Nanobody design against a DUF86 domain-containing protein

The target was a DUF86 domain-containing protein from Planctomycetota.

Target sequence: MPRSEAQRLQDMRDACERIAGFLAGMDVDAFRADQRTIRAVLYDLVVLGEAAKGISPETRARFPHVPWKAVAGMKDVATHQYHGIMLELVWETVTVRVPELLRALT

Starting nanobody: QVQLQESGGGLVQAGGSLRLSCAASGSISSIEIMGWYRQAPGKEREFVAGISSGGRTYYADSVKGRFTISRDNDTVYLQMNSLKPEDTAVYYCAASDDFYSLFYGLDAYWGQGTQVTVSS

Predicted starting complex, target first:
């Protein structure tokens, strides 16, 4: 049951919207203290990165403002916590990069 | 195609300060993020600080509040205050055209390194 590119694009939009919902009304200090929200956004970063990896170069060319390499790398934010900056990087990703991505996909 | 030139390393007493500089040249218009890594003897290279083309800054927990990264045109600086013996390492400037690749050490341009030694 391989997902189509249209389905993968919709998965990306849905993940962006879920992340925005998880973070509503939250600042970085609240986020740092909220392990459930941290894990929820990390999961959706994996969804974003995996969906982006399944998008062909032809389809990527139709969305030239999407930073496809960076989006595909978002799963690595969720899985590589060895550098001592993970929460700050996650926070930047979900509050700045993900909203920009949603706008570029819509 | 990007060259990075570090300077400013040296020997300093614990509690002291140093300022590292990294001048970038070459095909730098595509660089999304620049920053600093360090490697102490017998340890893995670790991220220290980064600054994006938009001016946002990122710090490892171990240096937060003590180190400040800044940028002036094509030169990136690392102000290191309240230095500790555990900050002793070779500090490498790094740059990447991909925001995340710098944080994972992938597809980055690297400088030659500058030694920082903090004596007790």
């Amino acid at each position: 049951m391989p997902r189509s590119e249209a389905q993968r694009l919709q998965d990306m939009r849905d993940a962006c919207e879920r992340i925005a919902g998880f973070l509503a009304g939250m600042d970085v200090d609240a986020f740092r203290a909220d392990q459930r929200t941290i894990r929820a956004v990390l999961y959706d970063l994996v969804v974003l990165g995996e969906a982006a990896k399944g998008i062909s170069p032809e389809t990527r060319a139709r969305f030239p403002h999407v930073p496809w390499k960076a989006v595909a790398g978002m799963k690595d934010v969720a899985t590589h916590q060895y550098h001592g900056i993970m929460l700050e990087l996650v926070w930047e990703t979900v509050t700045v990069r993900v909203p920009e991505l949603l706008r570029a996909l819509t | 195609q990007v060259q990075l030139q570090e300077s400013g390393g040296g020997l300093v007493q614990a509690g002291g300060s140093l300022r590292l500089s990294c001048a970038a040249s070459g095909s730098i218009s595509s660089i999304e993020i620049m920053g600093w890594y360090r490697q102490a003897p017998g340890k893995e290279r670790e991220f220290v600080a980064g600054i994006s083309s938009g001016g946002r800054t990122y710090y490892a927990d171990s240096v937060k509040g003590r180190f400040t990264i800044s940028r002036d045109n094509d030169t990136v600086y690392l102000q290191m205050n309240s230095l500790k013996p555990e900050d002793t390492a070779v500090y490498y400037c790094a740059a990447s055209d991909d925001f995340y690749s710098l944080f994972y050490g992938l597809d980055a341009y690297w400088g030659q390194g500058t030694q920082v030694t903090v004596s007790s």

All structures and outcomes described here are model predictions, and none was checked by experiment.

Trial 1. The nanobody mutations Y59->F in CDR2 and Y100->A in CDR3 (numbered sequentially along the chain) were predicted to impair binding relative to the parent, here the starting design. The first removed only a hydroxyl, the second a whole phenol ring. Neither design could be placed reliably on the target, so the loss could not be traced to a contact.

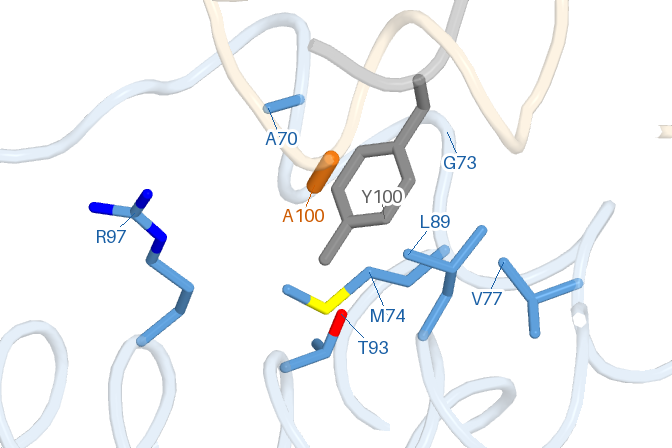
Y100->A, with the old side chain in gray, the new one in orange, and target residues including A70, M74, V77 and T93 in blue. In every panel, a dashed line is a polar contact in that particular model; the description keeps to bonds found in a majority of the models.

Trial 2. F99->P in CDR3 ranked lower than the parent. Proline removes the aromatic ring and restricts the backbone, and either effect could have hurt the loop. With the binding geometry uncertain before and after, the two could not be told apart.

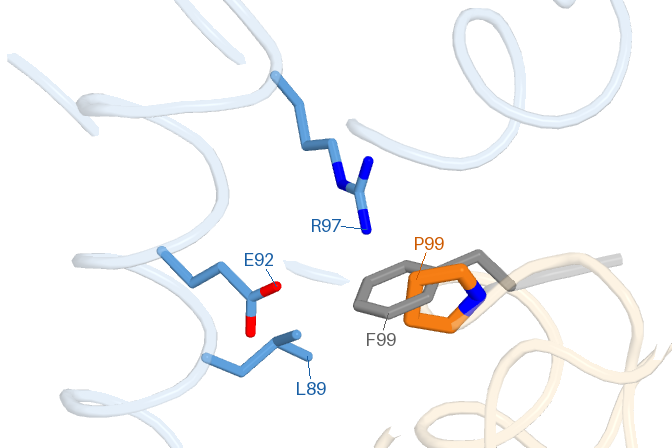
F99->P, shown with target residues L89, E92 and R97.

Trial 3. Combining F99->A, Y100->V and Y104->H gave a poorer predicted binder. Three large CDR3 aromatics became smaller or more polar, which may have left less surface to bury. No dependable model of the complex showed which mutation mattered.

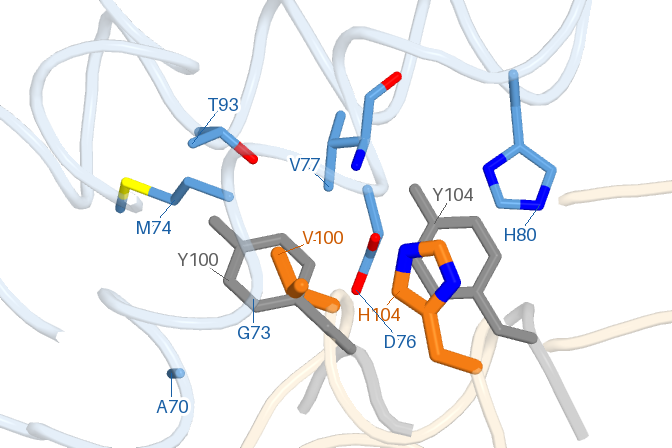
Y100->V and Y104->H, with target residues including M74, D76, V77 and H80.

Trial 4. With R56->Y in CDR2 and Y100->D in CDR3, the modelled interaction got weaker. The pair removed a positive charge and replaced a ring with a short carboxylate, which is costly to bury. The nanobody's placement remained unresolved, leaving no contacts to explain the result.

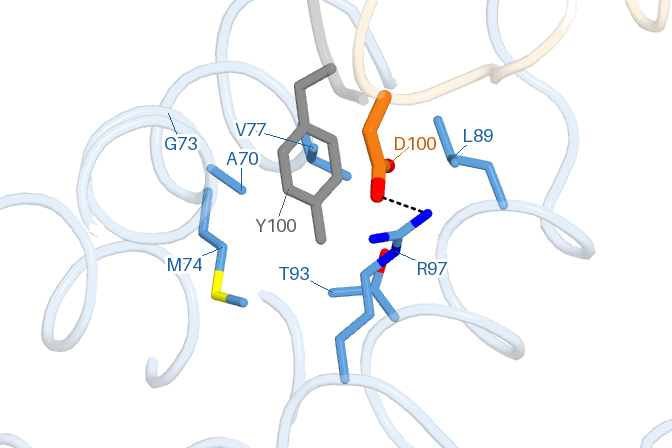
Y100->D, with target residues including A70, M74, T93 and R97.

Trial 5. Predicted affinity was lower after Y59->G in CDR2 together with D98->W and Y100->R in CDR3. Glycine tends to loosen a backbone, while the other two mutations added bulk at position 98 and made CDR3 more positive. Any of these could have been responsible, and no credible binding mode emerged.

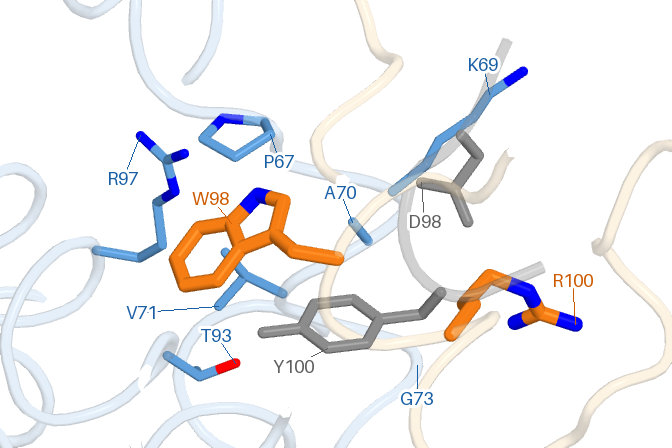
Y100->R and D98->W, with target residues including K69, A70, T93 and R97.

Trial 6. Y58->R in CDR2 and Y100->T in CDR3 ranked lower as a pair. Each loop gave up a tyrosine, one for a flexible cation and the other for a small, branched polar residue. Lost aromatic surface was a plausible cause, although the structures were too uncertain to confirm it.

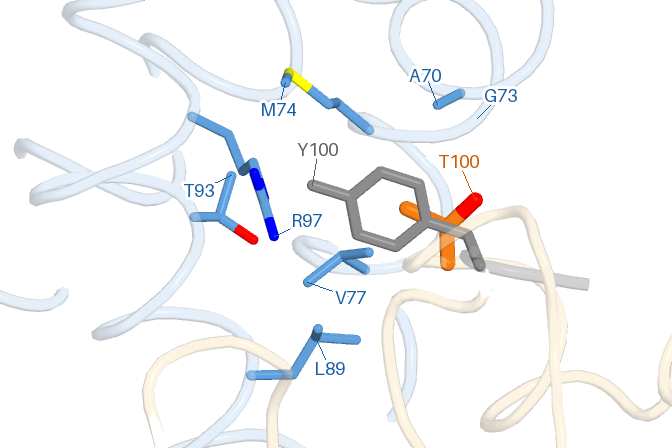
Y100->T, with target residues including G73, M74, V77 and T93.

Trial 7. On its own, Y100->K was predicted to impair binding. There were still no trustworthy contacts to compare, but this trial isolated the position. It suggested that a flexible chain ending in a charge was a poor substitute for the flat, neutral ring in this part of CDR3.

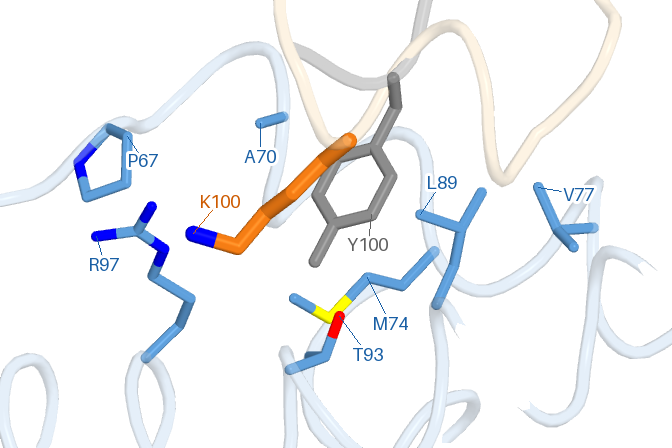
Y100->K, with target residues including P67, A70, M74 and T93.

Trial 8. The CDR3 mutations F99->L, Y100->F and F103->R made a poorer predicted binder. Position 100 kept its ring and lost only the hydroxyl, but two nearby phenylalanines were replaced at the same time. The hydroxyl's own contribution therefore stayed unknown, as did the nanobody's orientation on the target.

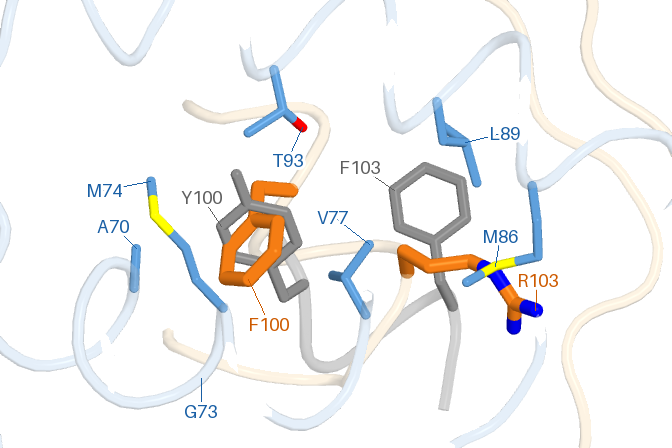
Y100->F and F103->R, with target residues including M74, V77, M86 and L89.

Trial 9. S52->D in CDR2 left predicted affinity about the same. Exchanging a small hydroxyl side chain for a negative charge brought no evident benefit or penalty, and did not settle where the nanobody sat. The starting design remained the parent.

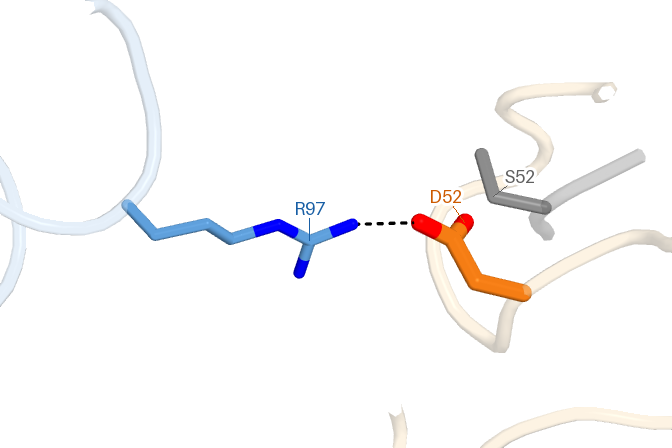
S52->D, shown with target residue R97.

Trial 10. R56->I in CDR2, with D97->E and Y104->F in CDR3, ranked about level with the parent. This variant did take up a defined position: its F104 lay against target D76 and H80, I56 grazed target E92, and E97 had no consistent partner. The parent offered no reliable contacts for comparison, and the mutations were not kept.

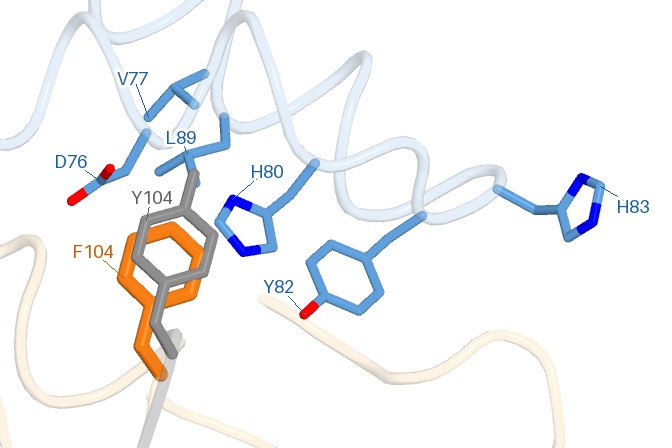
Y104->F, with target residues including D76, V77 and H80.

Trial 11. With S101->A and L102->F in CDR3, the modelled interaction got far stronger. Unlike the parent, the variant had a defined binding mode, yet neither A101 nor F102 made lasting contact with the target, so direct contacts did not explain the gain. One possibility is that the pair favored a loop shape that presented neighboring side chains to the target. Their separate effects were unknown, and both were carried forward in the new parent.

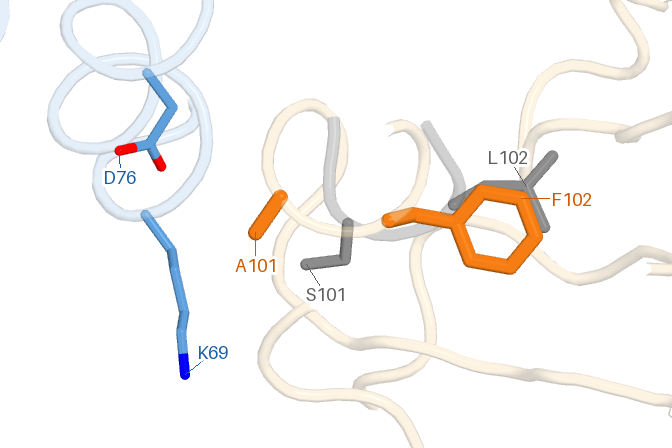
S101->A and L102->F, shown with target residues K69 and D76.

Trial 12. Y100->L made a far poorer predicted binder. In the parent, Y100 rested against A70, G73, M74, V77 and T93 on the target's helices and formed a hydrogen bond with T93. Glycine leaves a hollow on a helix surface, and with nonpolar neighbors that hollow can suit a flat ring. Leucine is nonpolar too, but has neither the ring nor the hydroxyl, and the variant lost its defined placement. Hydrophobicity alone therefore seemed insufficient, in keeping with the lower rank of every earlier design that replaced Y100.

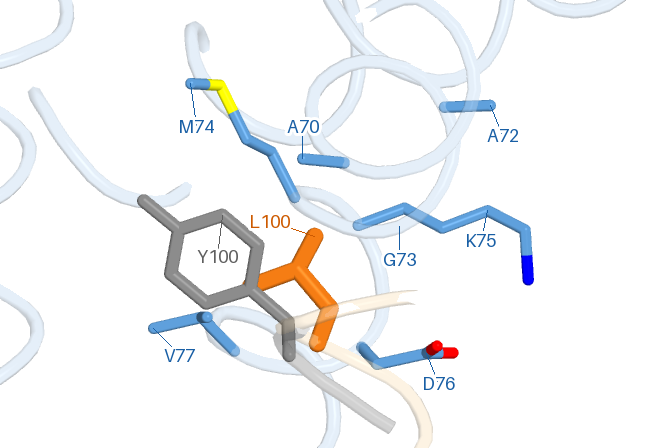
Y100->L laid onto the parent's pose, with target residues including A70, G73, M74 and V77.

Trial 13. Predicted affinity was much lower with Y58->V, D98->Y and Y100->T. In the parent's CDR2, Y58 lay against target L89 and E92 and hydrogen-bonded to E92 and R97. In CDR3, D98 leaned on target K69 and Y100 occupied the patch around target G73. The variant could no longer be placed with confidence. Valine and threonine were probably too short to stand in for the tyrosines, but the damage could not be divided among the three mutations.

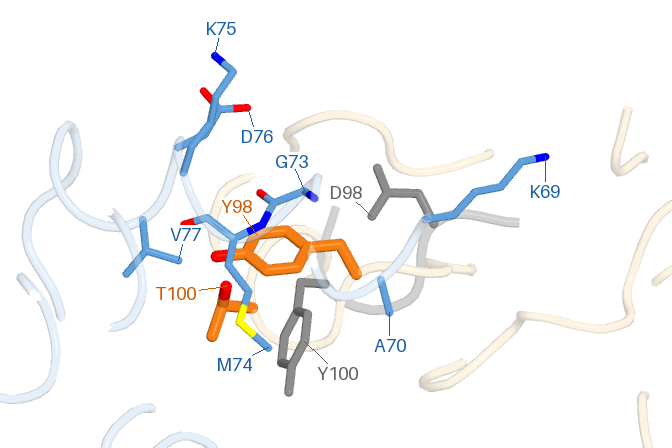
Y100->T and D98->Y, with target residues including K69, A70, G73 and M74.

Trial 14. Y104->I in CDR3 was predicted to improve binding. The tyrosine had touched target D76, H80 and M86, whereas isoleucine kept D76 and H80 and gave up M86. The contacts alone did not account for the gain, though a compact nonpolar side chain may have fitted this spot more comfortably. An aromatic ring was apparently unnecessary here, and I104 became part of the parent.

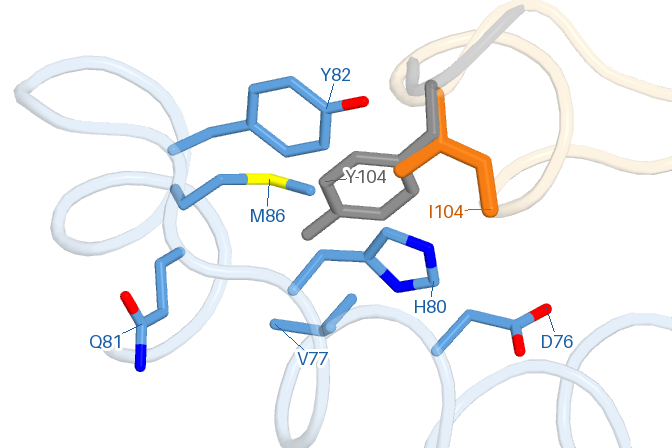
Y104->I, with target residues including D76, H80 and M86.

Trial 15. Together, D97->E, L106->R and A108->P in CDR3 ranked higher than the parent. L106 had made no persistent contact, but R106 formed a salt bridge with target D76. The longer E97 preserved the salt bridge that D97 had made with target K69. Position 108 had no stable contact before or after, although proline may have stiffened the base of the loop. The new charge pair was the most visible explanation, but no variant isolated it, and all three mutations were carried forward.

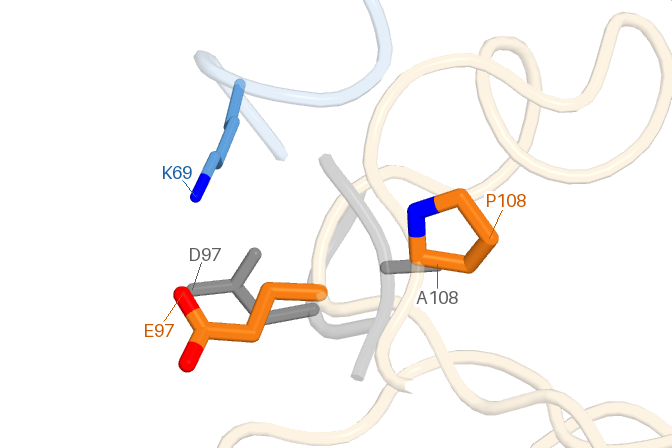
D97->E and A108->P, shown with target residue K69.

Trial 16. After I28->T in CDR1 and D98->E in CDR3, the modelled interaction was essentially unchanged. Neither residue at position 28 engaged the target steadily. D98 had rested against target K69 and formed a salt bridge with it, while E98 instead sat near the similarly charged target D76. That exchange looked unfavorable, so the contacts did not explain the even result. The parent was retained.

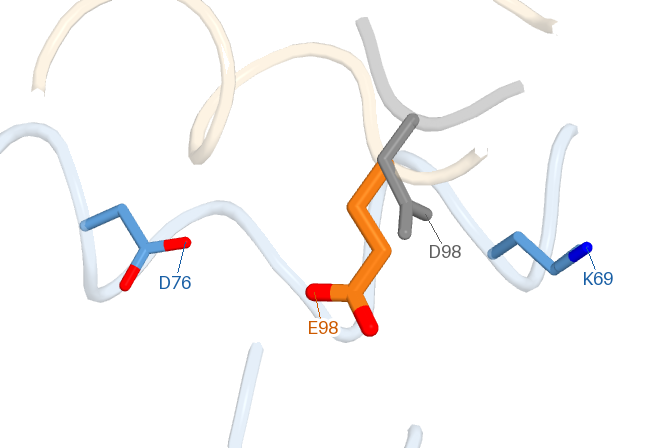
D98->E, shown with target residues K69 and D76.

The best design overall came from trial 15 and carried D97->E, S101->A, L102->F, Y104->I, L106->R and A108->P. It ranked far higher than the starting nanobody, and its interface was predicted with moderate confidence.

Final nanobody: QVQLQESGGGLVQAGGSLRLSCAASGSISSIEIMGWYRQAPGKEREFVAGISSGGRTYYADSVKGRFTISRDNDTVYLQMNSLKPEDTAVYYCAASEDFYAFFIGRDPYWGQGTQVTVSS

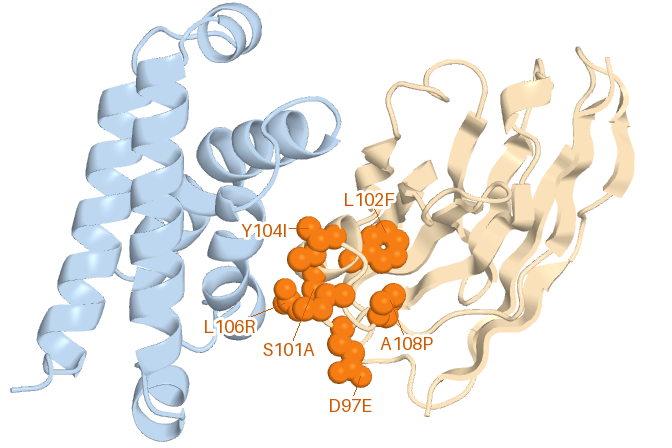
The whole final complex, with the target in pale blue, the nanobody in pale orange, and side chains that differ from the start as orange spheres.

The predictions favor a binder that covers the target's nonpolar helical surface with aromatic side chains. The clearest preference is for tyrosine at binder position 100, lying against target A70, G73, M74 and V77 and hydrogen-bonding to T93. In the final model, binder Y58, F99, F103 and framework F47 together covered the patch around target I85 and L89, and Y58 also hydrogen-bonded to target E92 and R97. Within CDR3, the predictions further favor isoleucine over tyrosine at 104, against target D76 and H80, and the pair A101 and F102, which may act through loop shape.

Around this core, the models favor complementary charges: acids at binder 97 and 98 for target K69, arginine at 106 for target D76, and R56 and framework K64 for target E92 and E88, respectively. None of these salt bridges was tested alone. Framework D61 lay close to the like-charged target E88, a possible repulsion that no trial explored.

The predictions argue most strongly against replacing Y100, even with a nonpolar residue such as leucine. They also disfavor proline at 99 and, less certainly because other mutations came along with them, replacements that remove the rings at 58 or 103.